Shaping a nanobody against a DUF3509 protein

The target is a DUF3509 domain-containing protein, and the chain used here may be just one domain of it.

Target sequence: MSIQHRTQDAIRTLTAAFAPFDCLIQATRKGNFSFTIVDQHGVACHSERLYPEQYDDSGKMEEVINRVRKKTLAA

Starting nanobody (VHH) sequence: EVQLVESGGGLVQPGGSLTLSCAASGFESFDYVVAWYRQAPGKKRELVAFISDRGFTFYMDSVKGRFTISRDNAKNSVYLQMNSLRAEDTAVYYCAALHSSGTSLSWGQGTLVTVSS

Co-folded model of the target and the binder:
């Protein structure tokens, strides 16, 4: 499975994990990218860079999602 | 056009089990993240679990260990096995899919799960 496919799957995964908040993708380069979580009022709540080492490992991806959800969706 | 049809909802007693199905059509390929959401009366729709096209699964803490999400790409279907059901699991359960290039979810019509004595 290509790096482009794995990157797109990771982006879709983040978008699904944070709905109904928006997940904006920026600065994609060689499979790594920045994502920003924006609340329902348009306020940026979190920004982080994500790498293939993280989203190709289910445990690391779960940790990222759990940590960011606690920060953004608890507020 | 993507279409999602949920099935498998019903009335079940506490501690019981149900399997929900989400059949997807209109996709050129099954390269989607598919999620289950639920909405209890008077509450916000909340994420339950999702599965990526690579098979990555994620569960909310409230259902982890009790619910299992899986996919059958040959049938374009996603399943939610719900075990050890509790009254607080009572809700309309929605299947949702995110398109390969989309930024918004496509939603099914929902299936009602009632957990009651």
């Amino acid at each position: 499975m290509s790096i482009q496919h794995r990157t797109q799957d990771a982006i879709r995964t983040l978008t699904a994990a944070f709905a109904p908040f928006d997940c904006l993708i920026q600065a994609t380069r060689k499979g790594n990218f920045s994502f920003t979580i924006v609340d329902q009022h348009g306020v940026a709540c979190h920004s982080e860079r994500l790498y293939p080492e993280q989203y190709d490992d289910s445990g690391k991806m779960e940790e990222v999602i759990n940590r960011v959800r606690k920060k953004t969706l608890a507020a | 056009e993507v279409q999602l049809v949920e099935s498998g909802g019903g009335l079940v007693q506490p501690g019981g089990s149900l399997t929900l199905s989400c059949a997807a059509s209109g996709f050129e390929s099954f390269d989607y993240v598919v999620a289950w959401y639920r909405q209890a009366p008077g509450k916000k729709r909340e994420l339950v679990a999702f599965i990526s096209d690579r098979g990555f699964t994620f569960y909310m803490d409230s259902v982890k260990g009790r619910f299992t999400i899986s996919r059958d790409n040959a049938k374009n279907s996603v399943y939610l096995q719900m075990n050890s059901l509790r009254a607080e699991d009572t809700a309309v359960y929605y299947c949702a899919a995110l398109h390969s290039s989309g930024t918004s979810l496509s939603w099914g019509q929902g299936t009602l799960v009632t957990v009651s004595s």

The site is mostly helical. On the target, a polar patch of H5, R6, D9 and R12 leads into the small side chains of T13, A16 and A17, while another helical stretch presents M61 and I65 among the polar E62, N66 and R69. Numbering is sequential along each chain, with no antibody scheme applied.

All structures and effects on binding come from a prediction model, so they are presumably sensible guesses, but none is measured. Each variant is made from, and compared with, the best design so far, called the template.

1. Is there any predicted binding penalty from H99G in CDR3? Result: None; it is a bonus. The binder's histidine only grazes target R12, and so does the glycine, so the contacts do not explain the gain. Removing the ring may let the loop settle more comfortably. H99G joins the template.

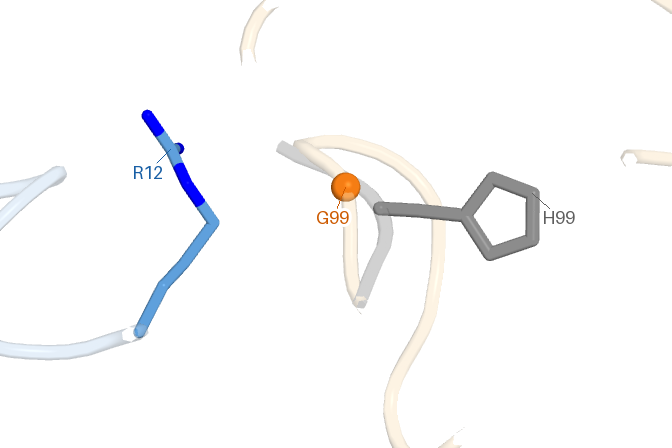
H99G near target R12, with the old side chain in gray, the new residue in orange and the target in blue. In every panel, a dashed line is a polar contact in that particular model; the text goes by what most predictions agree on, which may be fewer bonds.

2. Gain, loss or no change from V33A in CDR1? Result: A predicted loss. The binder's valine rests against target R12, T13 and A16, and with alanine the complex cannot be modelled reliably. A lone methyl group probably leaves this space underfilled. The template keeps V33.

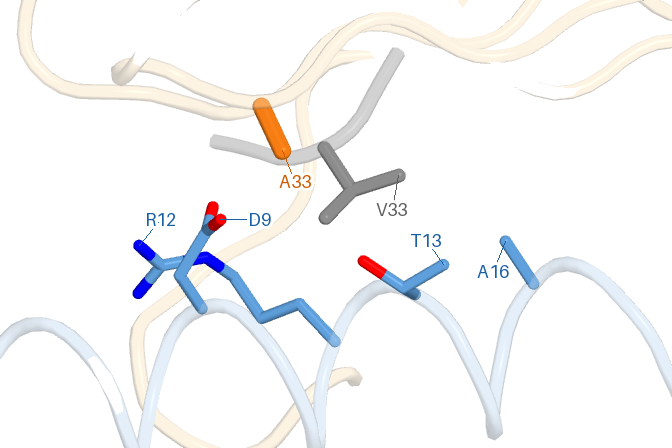
V33A with target D9, R12, T13 and A16.

3. Does V33F leave predicted binding unchanged? Result: No, it goes down sharply. Valine's fit against target R12, T13 and A16 gives way to an uncertain placement of the binder. Since shrinking and enlarging both hurt, the space seems to be about valine-sized, and V33 stays.

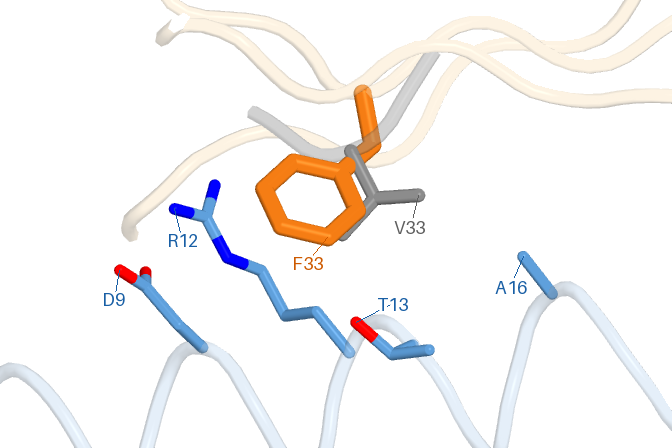
V33F with target D9, R12, T13 and A16.

4. In predicted binding, is the CDR2 variant F50E an improvement or a regression over the template? Result: A large regression. The binder's phenylalanine lies against target T13, A17 and I65, whereas glutamate yields no dependable binding arrangement. This largely nonpolar patch probably cannot repay the cost of stripping water from a charge. The edit is dropped.

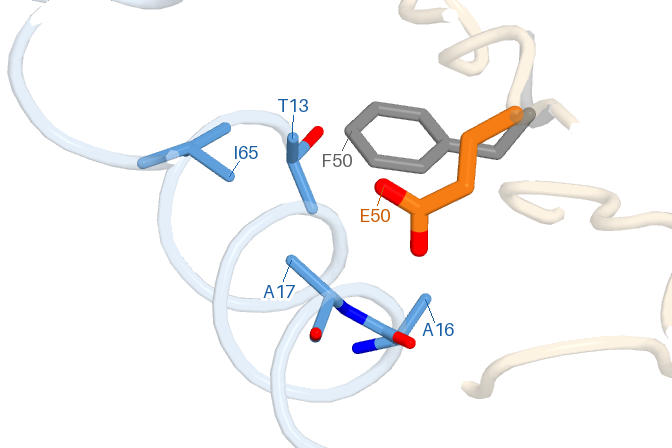
F50E, laid onto the template's pose, with target T13, A16, A17 and I65.

5. How is the computed thermodynamic favourability of binding affected by F58L in CDR2? Result: It goes down steeply. The binder's ring spans target E62, I65 and N66, and with leucine no convincing complex emerges. Leucine is also hydrophobic, so the breadth and flatness of the ring seem to matter. F58 remains.

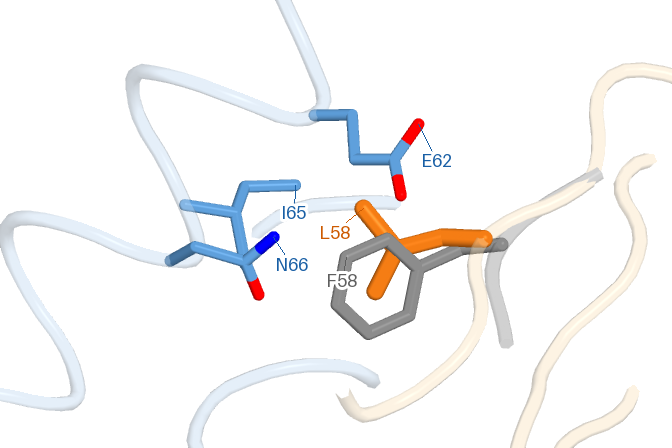
F58L with target E62, I65 and N66.

6. Is any binding penalty expected from R54Q in CDR2? Result: Yes, a heavy one. The binder's arginine forms salt bridges with target D9 and D56, hydrogen-bonds to the backbone of target Y55, and leans on target M1, D9 and the like-charged R6. With glutamine, the binder's position becomes doubtful. Lost charge pairing is a tempting explanation, but one substitution cannot separate that from a poor fit of glutamine itself. R54 stays.

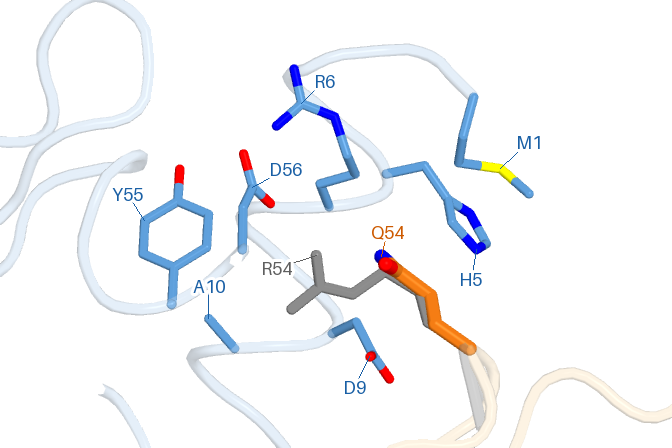
R54Q with target M1, H5, R6, D9, Y55 and D56.

7. Gain, loss or no change from S52R in CDR2? Result: A large predicted loss. The binder's serine hydrogen-bonds to target D9, while the arginine variant cannot be placed with any assurance. Arginine can pair with aspartate in principle, but it is probably too long for a spot where serine already reaches. The template keeps S52.

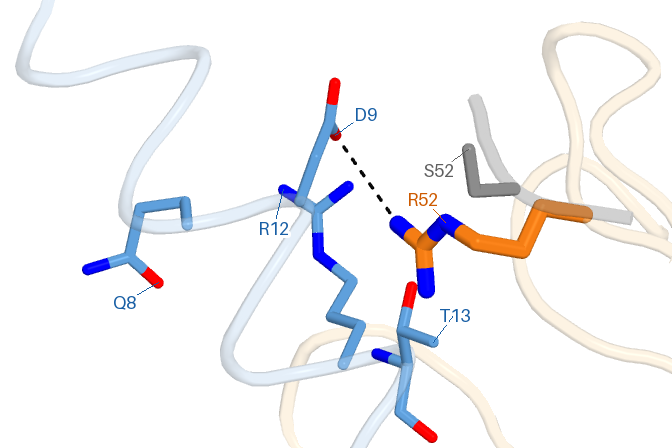
S52R with target Q8, D9, R12 and T13.

8. Does F30N in CDR1 leave modelled binding unchanged? Result: No, it goes up greatly. Neither residue touches the target consistently, and the contacts change elsewhere: binder D53 settles against target H5 and D9, and binder F56 trades target M61 for target D56. The benefit therefore looks indirect, perhaps because a small polar residue lets CDR1 and its neighbouring loop sit differently. F30N joins the template.

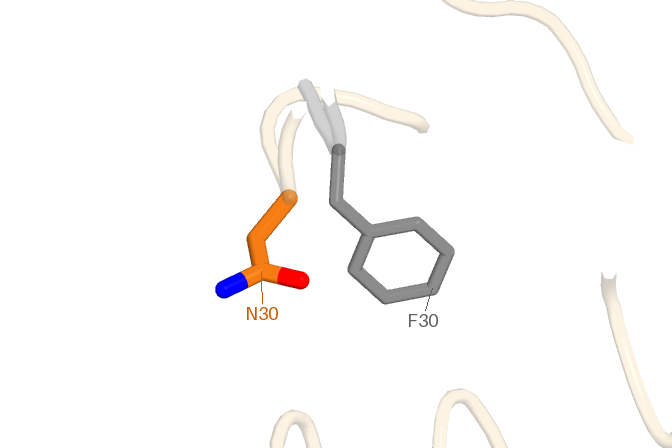
F30N, with no target residue close enough to be drawn.

9. Is the CDR1 variant D31N a predicted improvement or a regression? Result: Neither; it performs on par. The binder's aspartate holds target R12 through a salt bridge and a hydrogen bond from its own backbone. Asparagine instead rests on target H5, against which binder D53 stops packing. The negative charge appears dispensable, but with nothing gained, D31 stays.

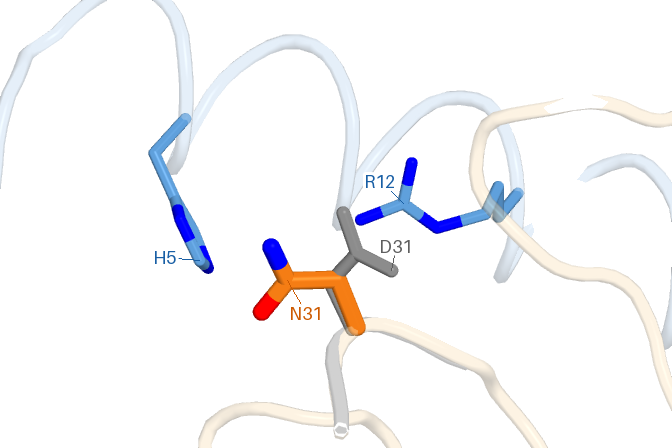
D31N with target H5 and R12.

10. How is the computed favourability of binding affected by F50L? Result: It goes up. Leucine keeps phenylalanine's contacts with target T13 and A17 but gives up target I65. Meanwhile binder F56 leaves target D56 and comes to lie on target T13, M61 and I65. Leucine preserves the nonpolar character that glutamate lacks, and its smaller size may give the nearby ring room to seat better. F50L joins the template.

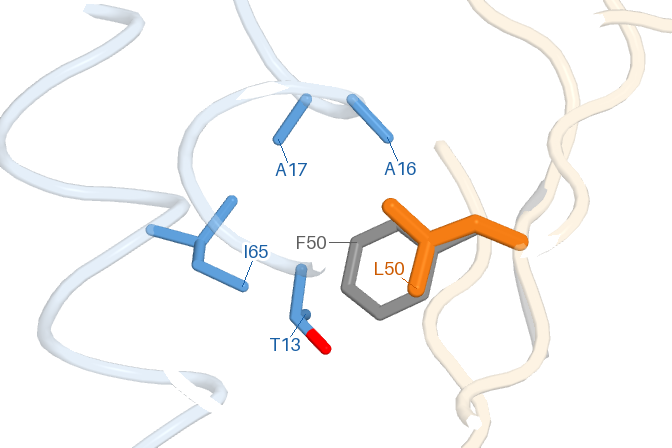
F50L with target T13, A16, A17 and I65.

11. Any predicted binding penalty from S52N? Result: None, and no bonus either. Asparagine keeps serine's hydrogen bond to target D9, presses against that residue and adds a hydrogen bond to target T13, while binder L50 loses its contact with the same threonine. These changes may cancel out. A compact polar residue seems to fit where arginine does not, and S52 remains.

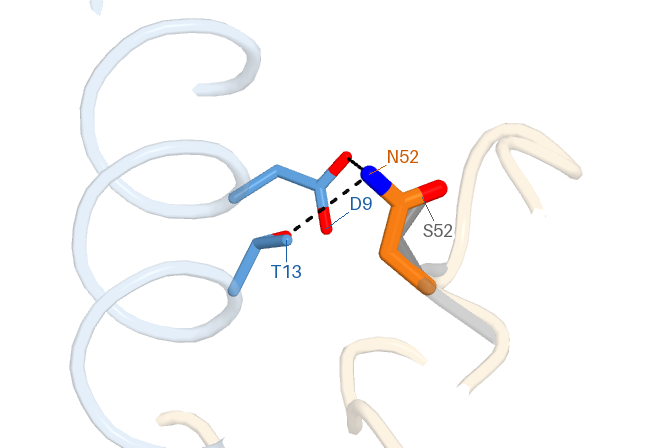
S52N with target D9 and T13.

12. Gain, loss or no change from R54S? Result: No appreciable change is predicted. Arginine's salt bridges and wider contacts disappear, but serine hydrogen-bonds to target D9 through both its side chain and its backbone. A positive charge is thus not essential in this template. Serine may make a close approach that glutamine cannot, although R54Q is made on an earlier template, so the comparison is imperfect. R54 stays.

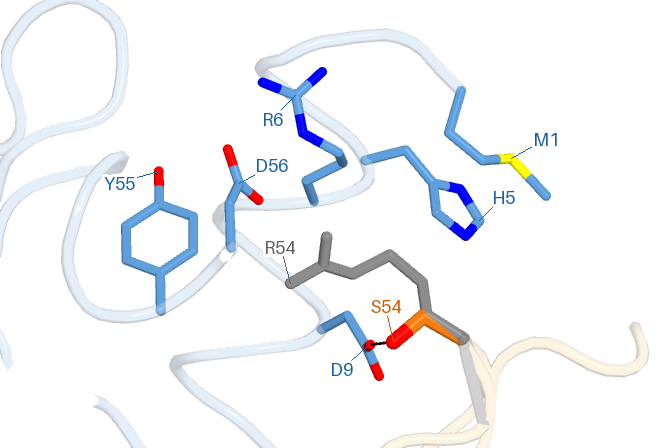
R54S with target M1, H5, R6, D9, Y55 and D56.

13. Does V33Y leave expected binding unchanged? Result: No, it falls a long way. The binder's valine now sits against target R12 and A16, and tyrosine leaves the docking unresolved. As with phenylalanine, an aromatic ring is probably too bulky so close to the target helix, and the hydroxyl offers no rescue. V33 is retained.

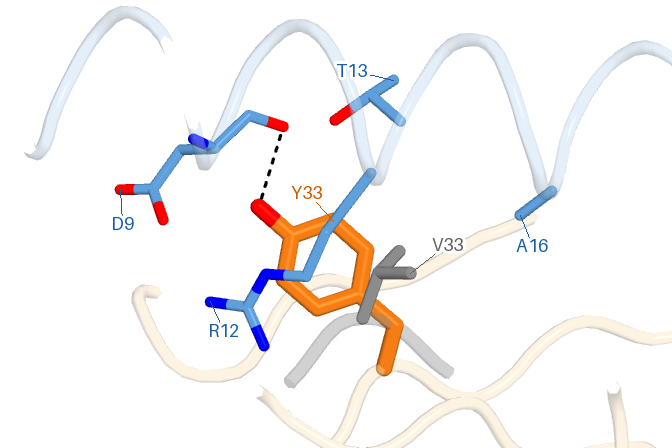
V33Y with target D9, R12, T13 and A16.

14. In modelled binding, is the CDR3 variant T103N an improvement or a regression? Result: Neither; it is about level with the template. The binder's threonine just brushes target T15, and asparagine has no lasting contact. Swapping small polar residues at the rim apparently puts little at stake. T103 stays.

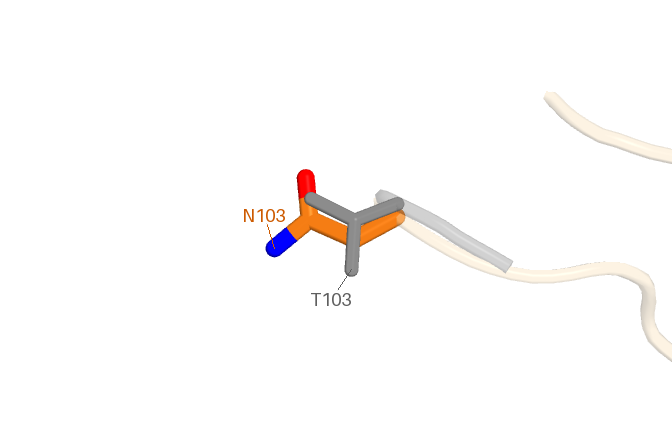
T103N, with no target residue near enough to be drawn.

15. How is the predicted favourability of binding affected by S100G in CDR3? Result: It is essentially unaffected. Serine only skims target R12, whereas glycine's backbone hydrogen-bonds to it. However, binder D53 loses its salt bridge to that arginine, and binder V33 shifts from target A16 to target T13. One way of holding the arginine seems to replace another, and the template keeps S100.

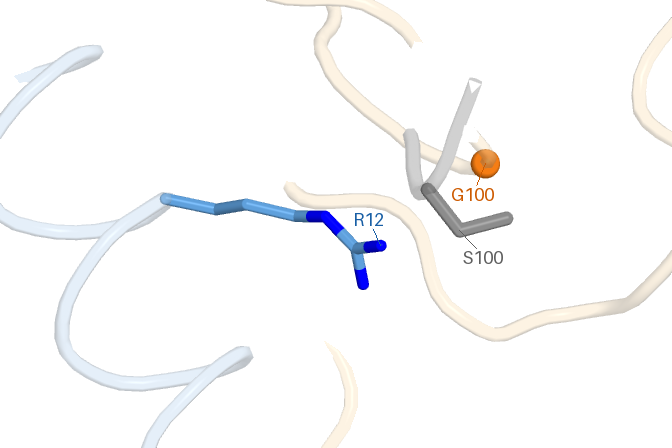
S100G with target R12.

16. Any computed binding penalty from D31E? Result: None, and no bonus either. In this template the binder's aspartate reaches target R12 through its own backbone, and the longer glutamate exchanges that hydrogen bond for contact with target H5. Together with D31N, this suggests some freedom in both length and charge. D31 remains.

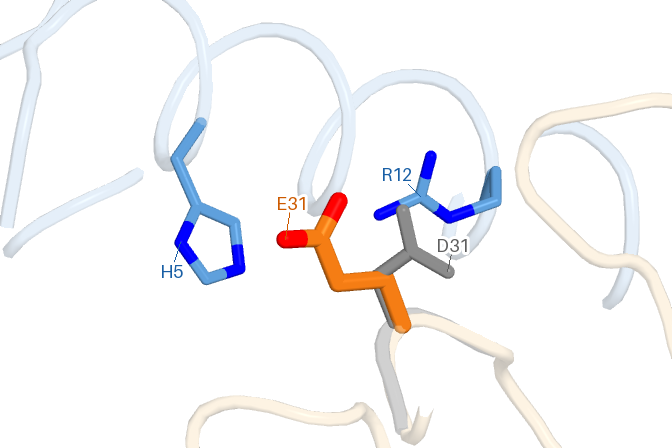
D31E with target H5 and R12.

17. Gain, loss or no change from S100Y? Result: No real change in predicted binding. Despite its size, tyrosine makes only the same glancing contact with target R12 as serine. The position probably has open space around it, so extra bulk neither clashes nor helps. The edit is not carried forward.

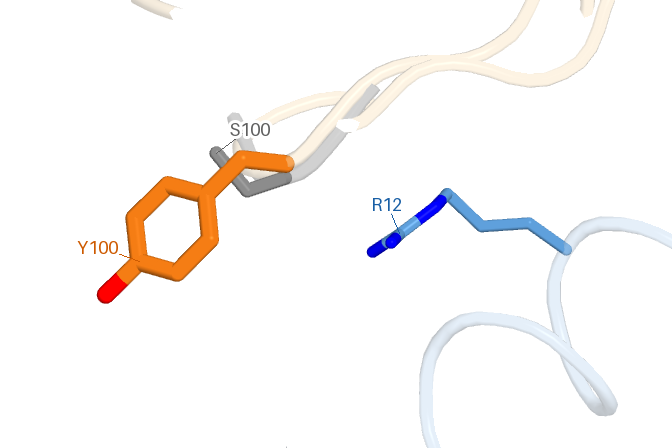
S100Y with target R12.

18. Does G99D leave predicted binding unchanged? Result: Yes, more or less. Like glycine, aspartate stays at the fringe of target R12, with no salt bridge, while binder V33 trades target A16 for target T13. Because aspartate does about as well as glycine, the gain from H99G probably owes more to removing histidine than to glycine's flexibility. G99 stays.

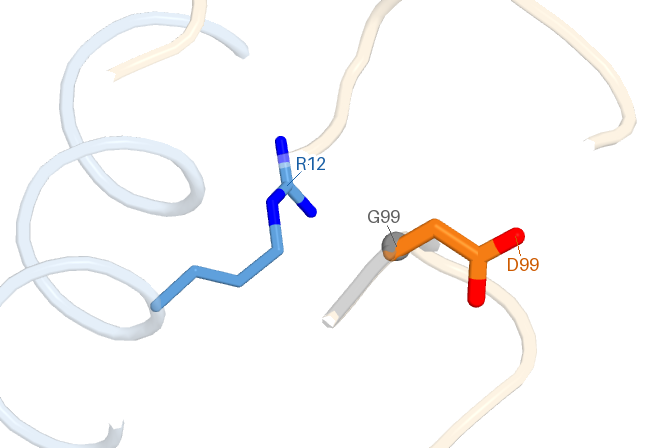
G99D with target R12.

The best design overall is F30N/F50L/H99G. It is predicted to bind far better than the starting nanobody, and its interface is modelled with confidence.

Final sequence: EVQLVESGGGLVQPGGSLTLSCAASGFESNDYVVAWYRQAPGKKRELVALISDRGFTFYMDSVKGRFTISRDNAKNSVYLQMNSLRAEDTAVYYCAALGSSGTSLSWGQGTLVTVSS

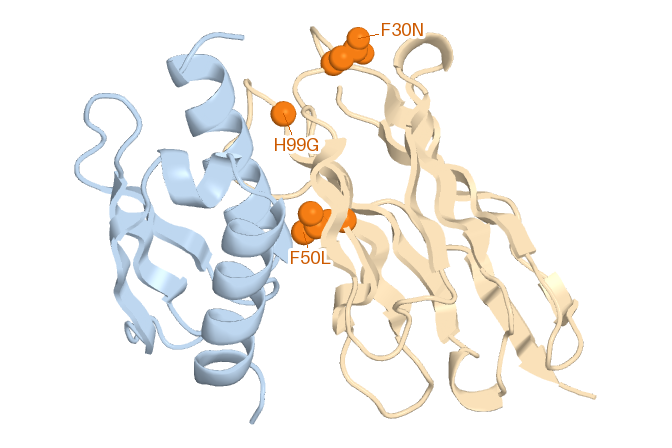
The whole final complex, with the target in pale blue, the binder in pale orange and the side chains that differ from the start as orange spheres.

What does this target want from a binder? The predictions favour an interface carried by CDR2 and binder position 33, with hydrophobic side chains sized to their spaces. That means valine at 33 against target R12 and A16, leucine at 50 over target T13 and A17, and phenylalanine at 58 across target E62, I65 and N66. Binder F56 covers target M61 and I65, and the framework adds hydrogen bonds from Y37 to the target backbone and a salt bridge from K64 to target E62, although no variant tests these positions.

At the polar patch, the predictions favour hydrogen-bond partners for target D9: serine or asparagine at binder position 52, and arginine or serine at 54. Between them, the untested binder D53 pairs with target R12. Away from the main contacts, the binder fares better with asparagine than phenylalanine at 30, and with glycine or aspartate in place of histidine at 99, while positions 31, 100 and 103 tolerate the substitutions tried.

The binder edits that the predictions advise against are alanine or an aromatic ring at 33, glutamate at 50, arginine at 52, glutamine at 54 and leucine in place of the ring at 58.